Scientist: The target is an mRNA interferase from Pseudomonadota. Its sequence is: MVEVIQRGEIWVANLNPPRGQEIGKIRPVLVFQDNALTAIGTPMIIILPMTTQVYPSFKQWRITVTARNRLLRDCQVIVDQPRTLDRSRFGEGPLATLSTAEMEAVEHAFLGVCGMFHYAIHPR

The starting design is a 64-residue minibinder: MTEEKIKSLKAQIKSSIEGKSPSLKKLFEEGLDYIMKNASDKDQLLKGLYQLQEAIDAVADDDQ

Predicted complex (target, then binder):
């Protein structure tokens, strides 16, 4: 069955080839791309990678998602490493879905790392 | 010593993958193959295998 990839879902995906010294990057990712864009069949999907190495010292731009559903480990969303992935790189999902509050925290942190807090705080 | 650890971890990964759904097996097998073919040294190989095992452990099978 072909599942629709939707914003707010966590999927396991293949991030190879690597962008540094690490190799064999299969890990959970948060789907961040707007659903309307995904629905028109873009070949790539915007995601934020996740890590099982939960570090409290990066709270202001990392969002911790506790284990739930098919996600068996607590993970942190890494908002400063957005990537695009070909649809063929998504293995299985959804493992879990972020709550509205969790997604708002991700969005707020993402705006910050992109220098866009003026859009989050001011009108519109 | 390091060779034996790599061998042991590779075997552990293969065992962990066998219990997964076909699509998860394909994903993780592709990851394992990539690591084995592209690691530049034994340290990178070992770190890649540890990372792969962590990813395998983070995912429950699809039961729907």
């Amino acid at each position: 069955m072909v599942e629709v990839i939707q914003r707010g879902e966590i999927w396991v995906a293949n991030l190879n080839p690597p962008r540094g010294q690490e190799i064999g990057k299969i890990r959970p990712v948060l789907v961040f791309q707007d659903n309307a864009l995904t629905a028109i069949g873009t070949p790539m999907i915007i995601i934020l990678p996740m890590t099982t190495q939960v570090y409290p010292s990066f709270k202001q731009w990392r969002i911790t998602v506790t284990a739930r559903n098919r996600l068996l480990r607590d993970c942190q969303v890494i908002v400063d490493q957005p990537r695009t992935l070909d649809r063929s790189r998504f293995g299985e999902g959804p493992l879990a879905t972020l709550s509205t509050a969790e997604m708002e925290a991700v969005e707020h942190a993402f705006l910050g790392v992109c220098g866009m807090f003026h859009y989050a705080i001011h009108p519109r | 010593m390091t060779e034996e650890k790599i061998k042991s971890l590779k075997a552990q990964i293969k065992s962990s993958i066998e219990g997964k759904s076909p699509s998860l097996k394909k994903l993780f097998e592709e990851g394992l193959d990539y690591i084995m073919k592209n690691a530049s040294d034994k340290d990178q190989l070992l770190k890649g295998l540890y990372q792969l095992q962590e990813a395998i452990d983070a995912v429950a099978d699809d039961d729907q």

Where does it sit?

Colleague: Its second and third helices and its tail cover target strands carrying Val12, Ile26 and Leu95, bordered by the charged Lys25, Arg27, Arg70 and Glu92. All structures and effects on binding here are computed, not measured. Each step edits the best design so far, the incumbent.

Scientist: Following L24D, how does the binder compare with the start?

Colleague: It is predicted to bind better and becomes the incumbent. Leu24, in helix 2, only rests against the target's Glu92. Aspartate keeps that contact, hydrogen-bonds to the Glu92 backbone and forms a salt bridge with Arg70, which probably suits this charged rim better.

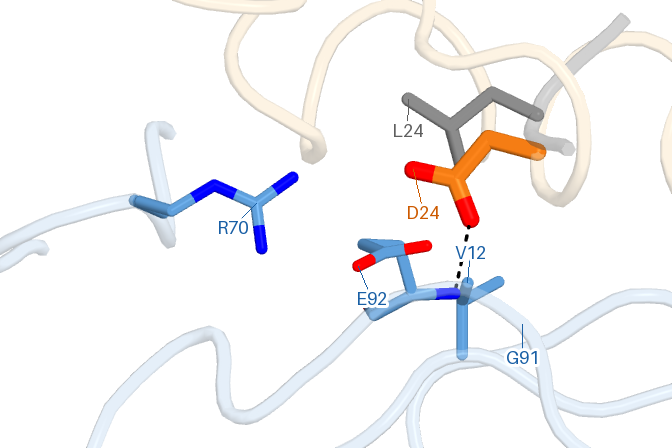
L24D near target Arg70 and Glu92, with the old side chain gray, the new one orange and target residues blue. Throughout, dashed lines are the polar contacts of just the one model drawn; the text goes by what most predictions agree on, which may be fewer bonds.

Scientist: What does G31Y do to predicted affinity?

Colleague: It falls sharply. Gly31, in helix 2, grazes target Gly24 and Ile26. Tyrosine contacts both, plus Lys25, and hydrogen-bonds to the Gly24 backbone, but binder Ile35, Gln44 and Leu52 lose contacts. The ring may wedge its neighbours away.

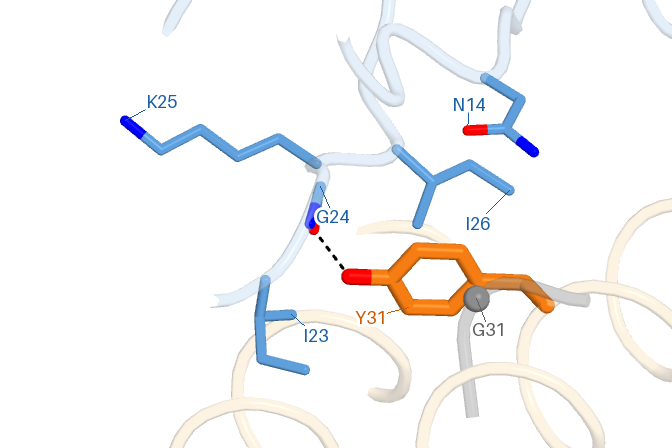
G31Y beside target Gly24, Lys25 and Ile26.

Scientist: Is D24G+L27F+G31Y+A58N stronger or weaker than the incumbent?

Colleague: Weaker, by prediction. Phe27 trades target Val12 for Phe90 and Gly91, and the new Tyr31 and Asn58 add hydrogen bonds, but the salt bridge to Arg70 disappears. That loss may matter, though the edits can't be separated here.

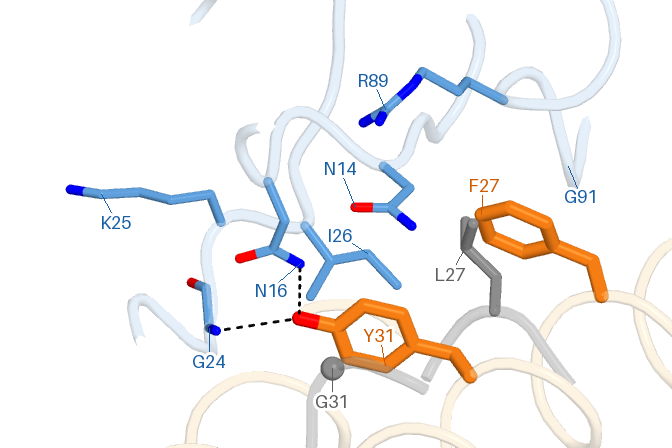
L27F and G31Y near target Asn14, Asn16 and Ile26.

Scientist: How does the binder compare after A39W+A60E?

Colleague: It is expected to bind far worse. Both alanines lie in loops: Ala39 brushes target Ile23, while Ala60 pairs backbones with Arg70 and touches Leu72. The variant can't be placed reliably, so the cause stays open.

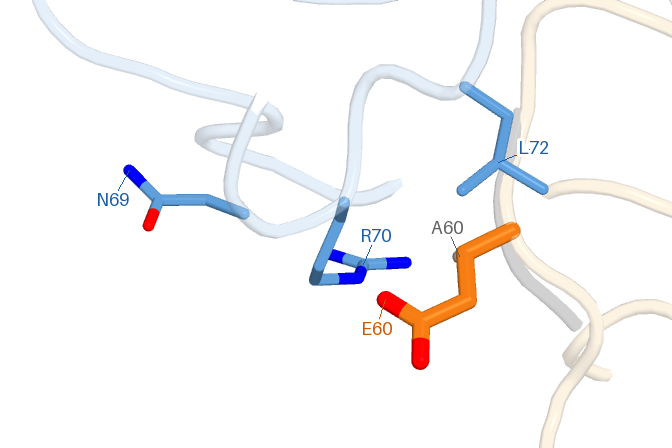
A60E beside target Asn69, Arg70 and Leu72.

Scientist: How does predicted affinity change with L27F alone?

Colleague: It falls. Leu27, in helix 2, lies against target Val12, Ala13, Asn14 and Ile26. Phenylalanine keeps these and adds Gly91, but the binder's Asp24 loses its hydrogen bond to Glu92 and sits near that residue's negative charge. The larger ring seems to disturb a neighbour.

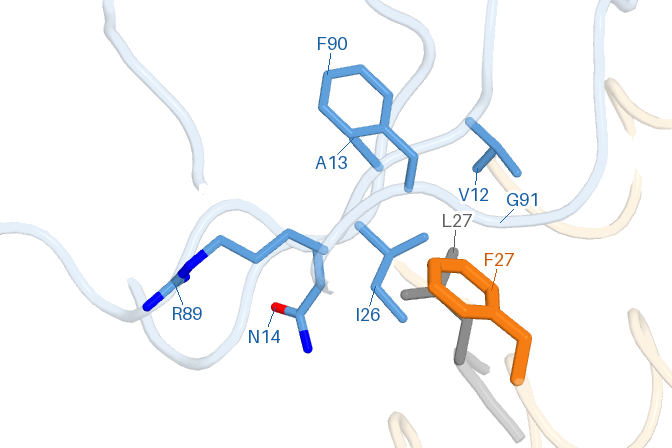
L27F among target Val12, Asn14, Ile26 and Gly91.

Scientist: Does V59L make a stronger or weaker binder?

Colleague: Much weaker, as modelled. Val59, in the tail, touches target Val12 and Leu95, whereas leucine touches only Leu95, and binder Asp24 again nears Glu92's charge. Both side chains are hydrophobic, so valine's compact shape probably matters.

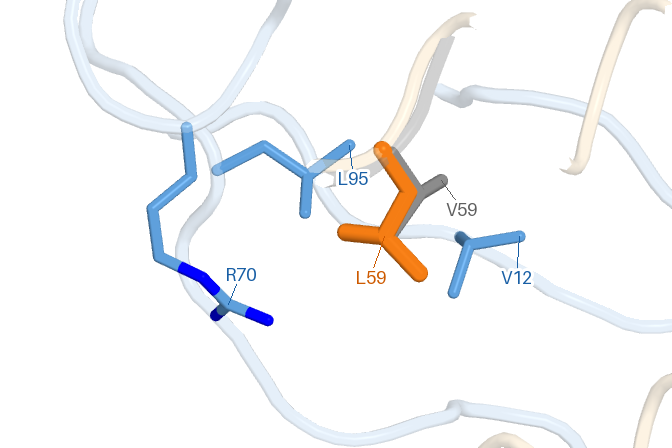
V59L near target Val12 and Leu95.

Scientist: Following Q51S, how does binding compare?

Colleague: It is predicted to be comparable, so the incumbent stays. There, Gln51 in helix 3 only skims target Ile23 and Gln53. Serine hydrogen-bonds to Arg27, with no evident benefit.

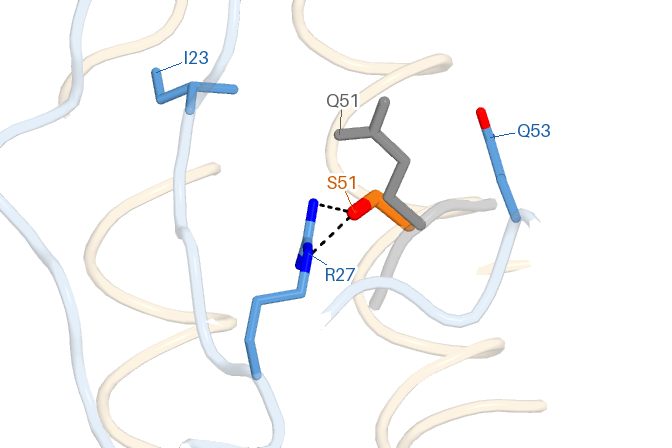
Q51S near target Ile23, Arg27 and Gln53.

Scientist: Describe the change in predicted affinity from A60W.

Colleague: It drops steeply. Tryptophan keeps alanine's contacts with target Arg70 and Leu72. Elsewhere, binder Ser21 and Ile35 lose contacts and Asp24 approaches Glu92's charge. The rigid ring may shift the binder, but the local contacts don't explain so large a drop.

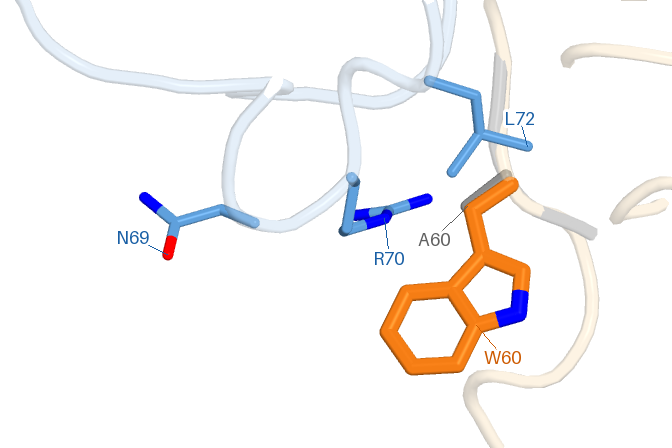
A60W beside target Asn69, Arg70 and Leu72.

Scientist: Is the D24I variant stronger or weaker?

Colleague: Far weaker, in the prediction. Isoleucine still touches target Glu92, but its side chain can neither hydrogen-bond to that backbone nor pair with Arg70. This suggests that aspartate's value lies in those polar interactions.

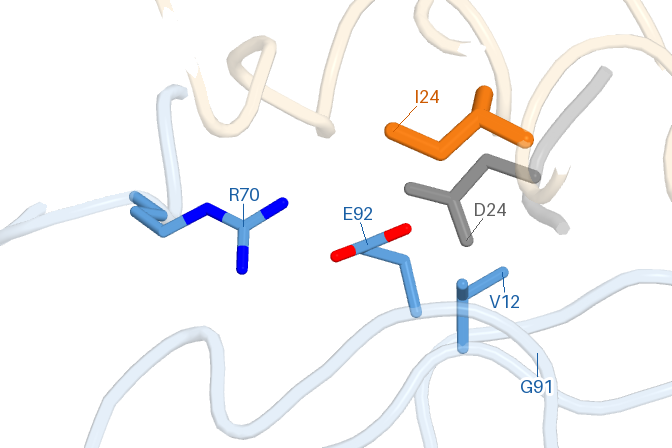
D24I near target Arg70 and Glu92.

Scientist: How does V59K compare with the incumbent?

Colleague: It is predicted to bind far worse, and no dependable bound arrangement emerges. Valine's partners, target Val12 and Leu95, are nonpolar, and burying a charge against them is probably costly.

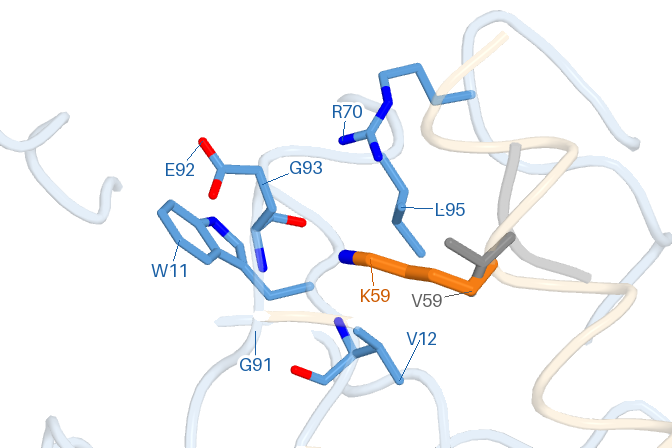
V59K, laid onto the earlier design's pose, near target Val12, Glu92 and Leu95.

Scientist: What happens to predicted affinity with D24L+L27F+E30K+A60P?

Colleague: It falls a long way, and the binder's placement is uncertain. Leu24 cannot keep the salt bridge to target Arg70, and proline might upset the backbone pairing at binder position 60. Phe27 is already unfavourable alone, while Glu30 has little contact to lose. No single edit can take the blame.

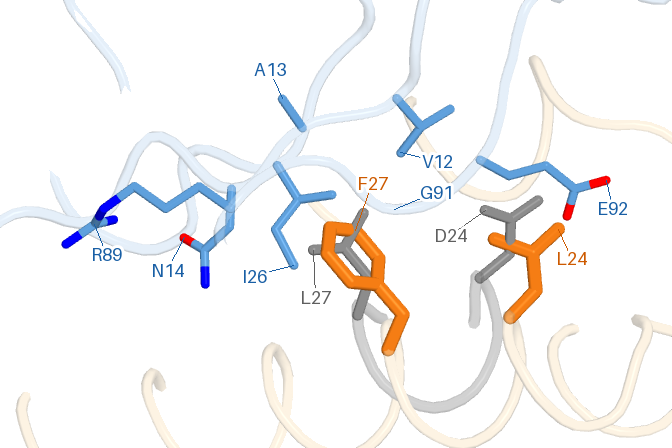
L27F and D24L near target Val12, Ile26 and Glu92.

Scientist: Is E30A stronger or weaker?

Colleague: Neither: it is modelled as about on par, and isn't kept. Glu30, in helix 2, hardly reaches target Asn14, and alanine makes no lasting contact, so this side chain appears to contribute little.

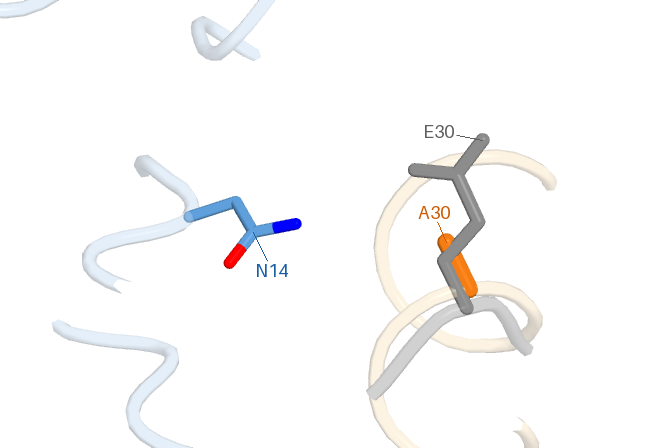
E30A near target Asn14.

Scientist: After L52D+A58S, how does the binder compare?

Colleague: It is expected to bind much worse. In helix 3, Leu52 rests on target Ile26, and Ala58 pairs backbones with Leu72. The variant has no trustworthy placement. A charge facing Ile26 is a plausible cause, but serine's part is unknown.

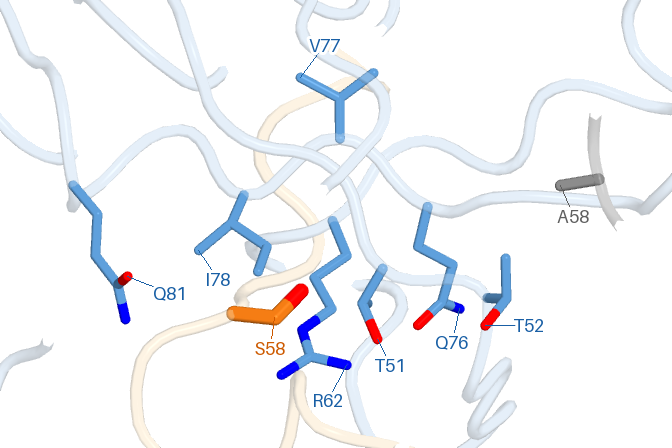
A58S, laid onto the earlier design's pose, near target Thr52, Gln76 and Ile78.

Scientist: How does predicted affinity respond to Q51E+A55V?

Colleague: It rises, and both helix 3 edits join Asp24 in the incumbent. Where glutamine made only glancing contact, Glu51 forms a salt bridge with target Arg27. Ala55 scarcely reached Ile26, while valine lies against Ile26, Arg27 and Pro28. Charge pairing, fuller packing or both could be responsible.

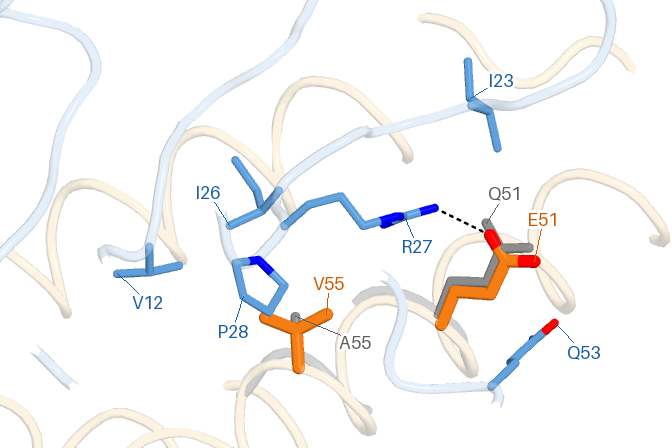
A55V and Q51E beside target Ile26, Arg27 and Pro28.

Scientist: Is F28V+G31F+Y34L+Q44L stronger or weaker than this incumbent?

Colleague: Much weaker, by prediction, with no reliable geometry to inspect. The edits shrink Phe28, which covers target Val12 and Ile26, remove the Tyr34 ring from Asn16, Pro17, Pro18 and Ile23, and forfeit Gln44's hydrogen bond to the Gln21 backbone. They also put a ring at binder position 31 again. Any of these could hurt.

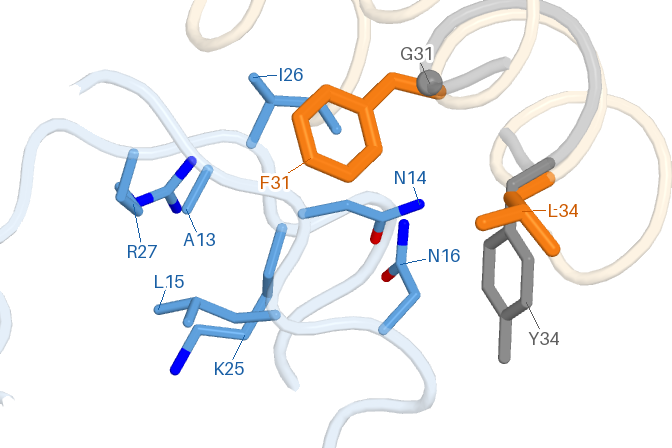
Y34L and G31F, laid onto the earlier design's pose, near target Asn14, Asn16 and Ile26.

Scientist: Following E54D, how does binding compare?

Colleague: It is computed to be similar, and Glu54 stays. This helix 3 glutamate hydrogen-bonds to target Thr52, which the shorter aspartate only grazes. That bond seems dispensable.

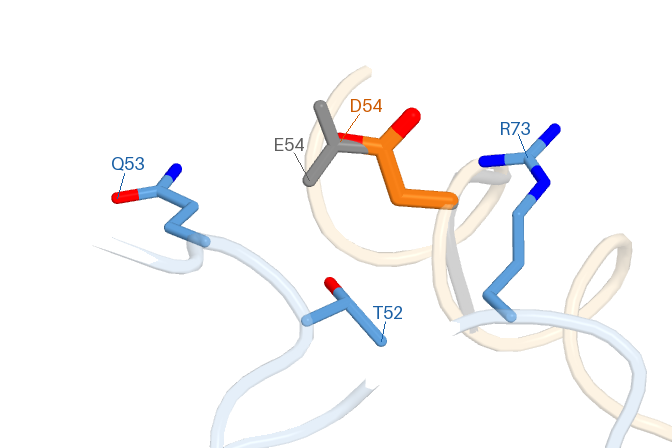
E54D near target Thr52, Gln53 and Arg73.

Scientist: What does M1S+S23I+A60R+D62I do to predicted affinity?

Colleague: It rises, and all four edits are carried forward. In helix 2, Ile23 settles against target Gly91 and Glu92, which serine only brushed. Arg60 keeps alanine's contacts and adds hydrogen bonds to Arg70 and the Asn69 backbone, so a long side chain can fit here. Ile62 replaces an unengaged aspartate and leans on Arg70 and Glu92. Binder Glu51 also gains a salt bridge with target Lys25, while position 1 makes no steady contact either way. The credit belongs to the set.

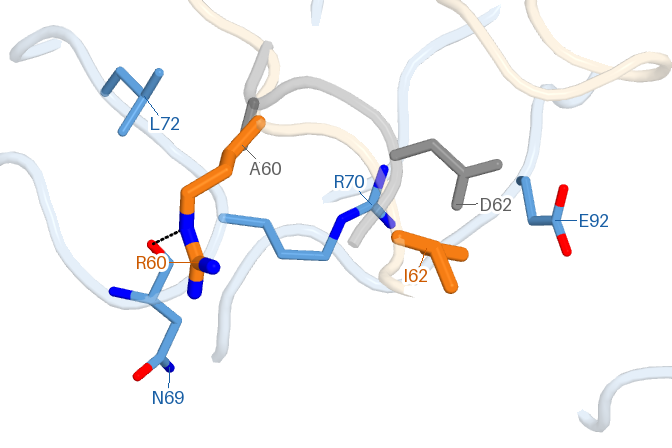
A60R and D62I beside target Asn69, Arg70, Leu72 and Glu92.

Scientist: Is K26R+D61P stronger or weaker?

Colleague: Weaker, as modelled. Before and after, binder position 26 in helix 2 has no steady contact, and position 61 in the tail just skims target Arg70. Binder Glu54 loses its packing against Thr52, and Val55 trades Arg27 for Pro28. Proline may constrain the tail, but the contacts give no clear explanation.

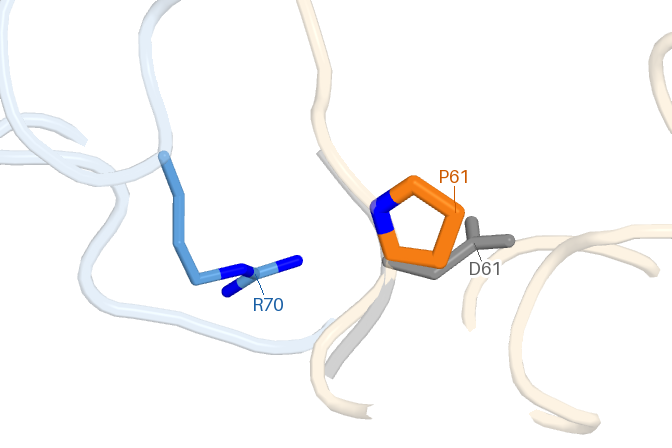
D61P near target Arg70.

Scientist: Which design is best overall?

Colleague: The one carrying M1S+S23I+L24D+Q51E+A55V+A60R+D62I. It is predicted to bind far better than the start, with a confidently modelled interface. Its sequence is: STEEKIKSLKAQIKSSIEGKSPIDKKLFEEGLDYIMKNASDKDQLLKGLYELQEVIDAVRDIDQ

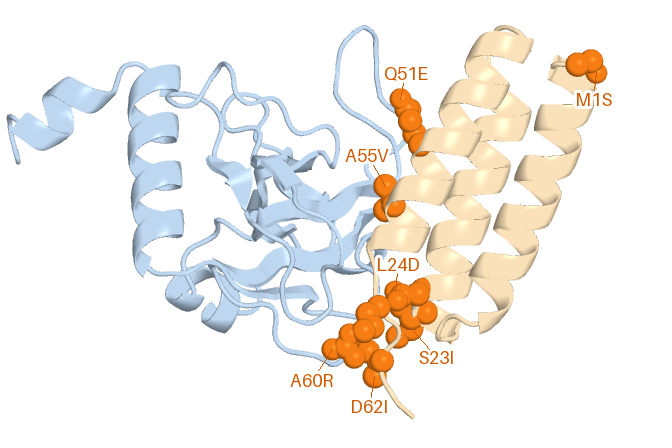
The whole final complex, with the target pale blue, the binder pale orange and side chains that differ from the start as orange spheres.

Scientist: What does this target want from a binder?

Colleague: The predictions favour a closely fitted hydrophobic centre: binder Leu27 and Phe28 over target Val12 and Ile26, Leu52 and Val55 against Ile26, and a compact Val59 at Leu95. At the rim, they favour acidic side chains facing the target's basic ones, most clearly Asp24 with Arg70, and also Glu51 with Lys25 or Arg27. Binder positions 58 and 60 pair backbones with target Leu72 and Arg70, while Ile23 and Ile62 flank Glu92. Support for Glu51, Val55, Arg60 and those isoleucines comes only from combined edits.

The predictions discourage losing Asp24, enlarging or charging Val59, and placing phenylalanine at 27, tyrosine at 31 or tryptophan at 60. An added contact seems worth little if it unsettles those already there.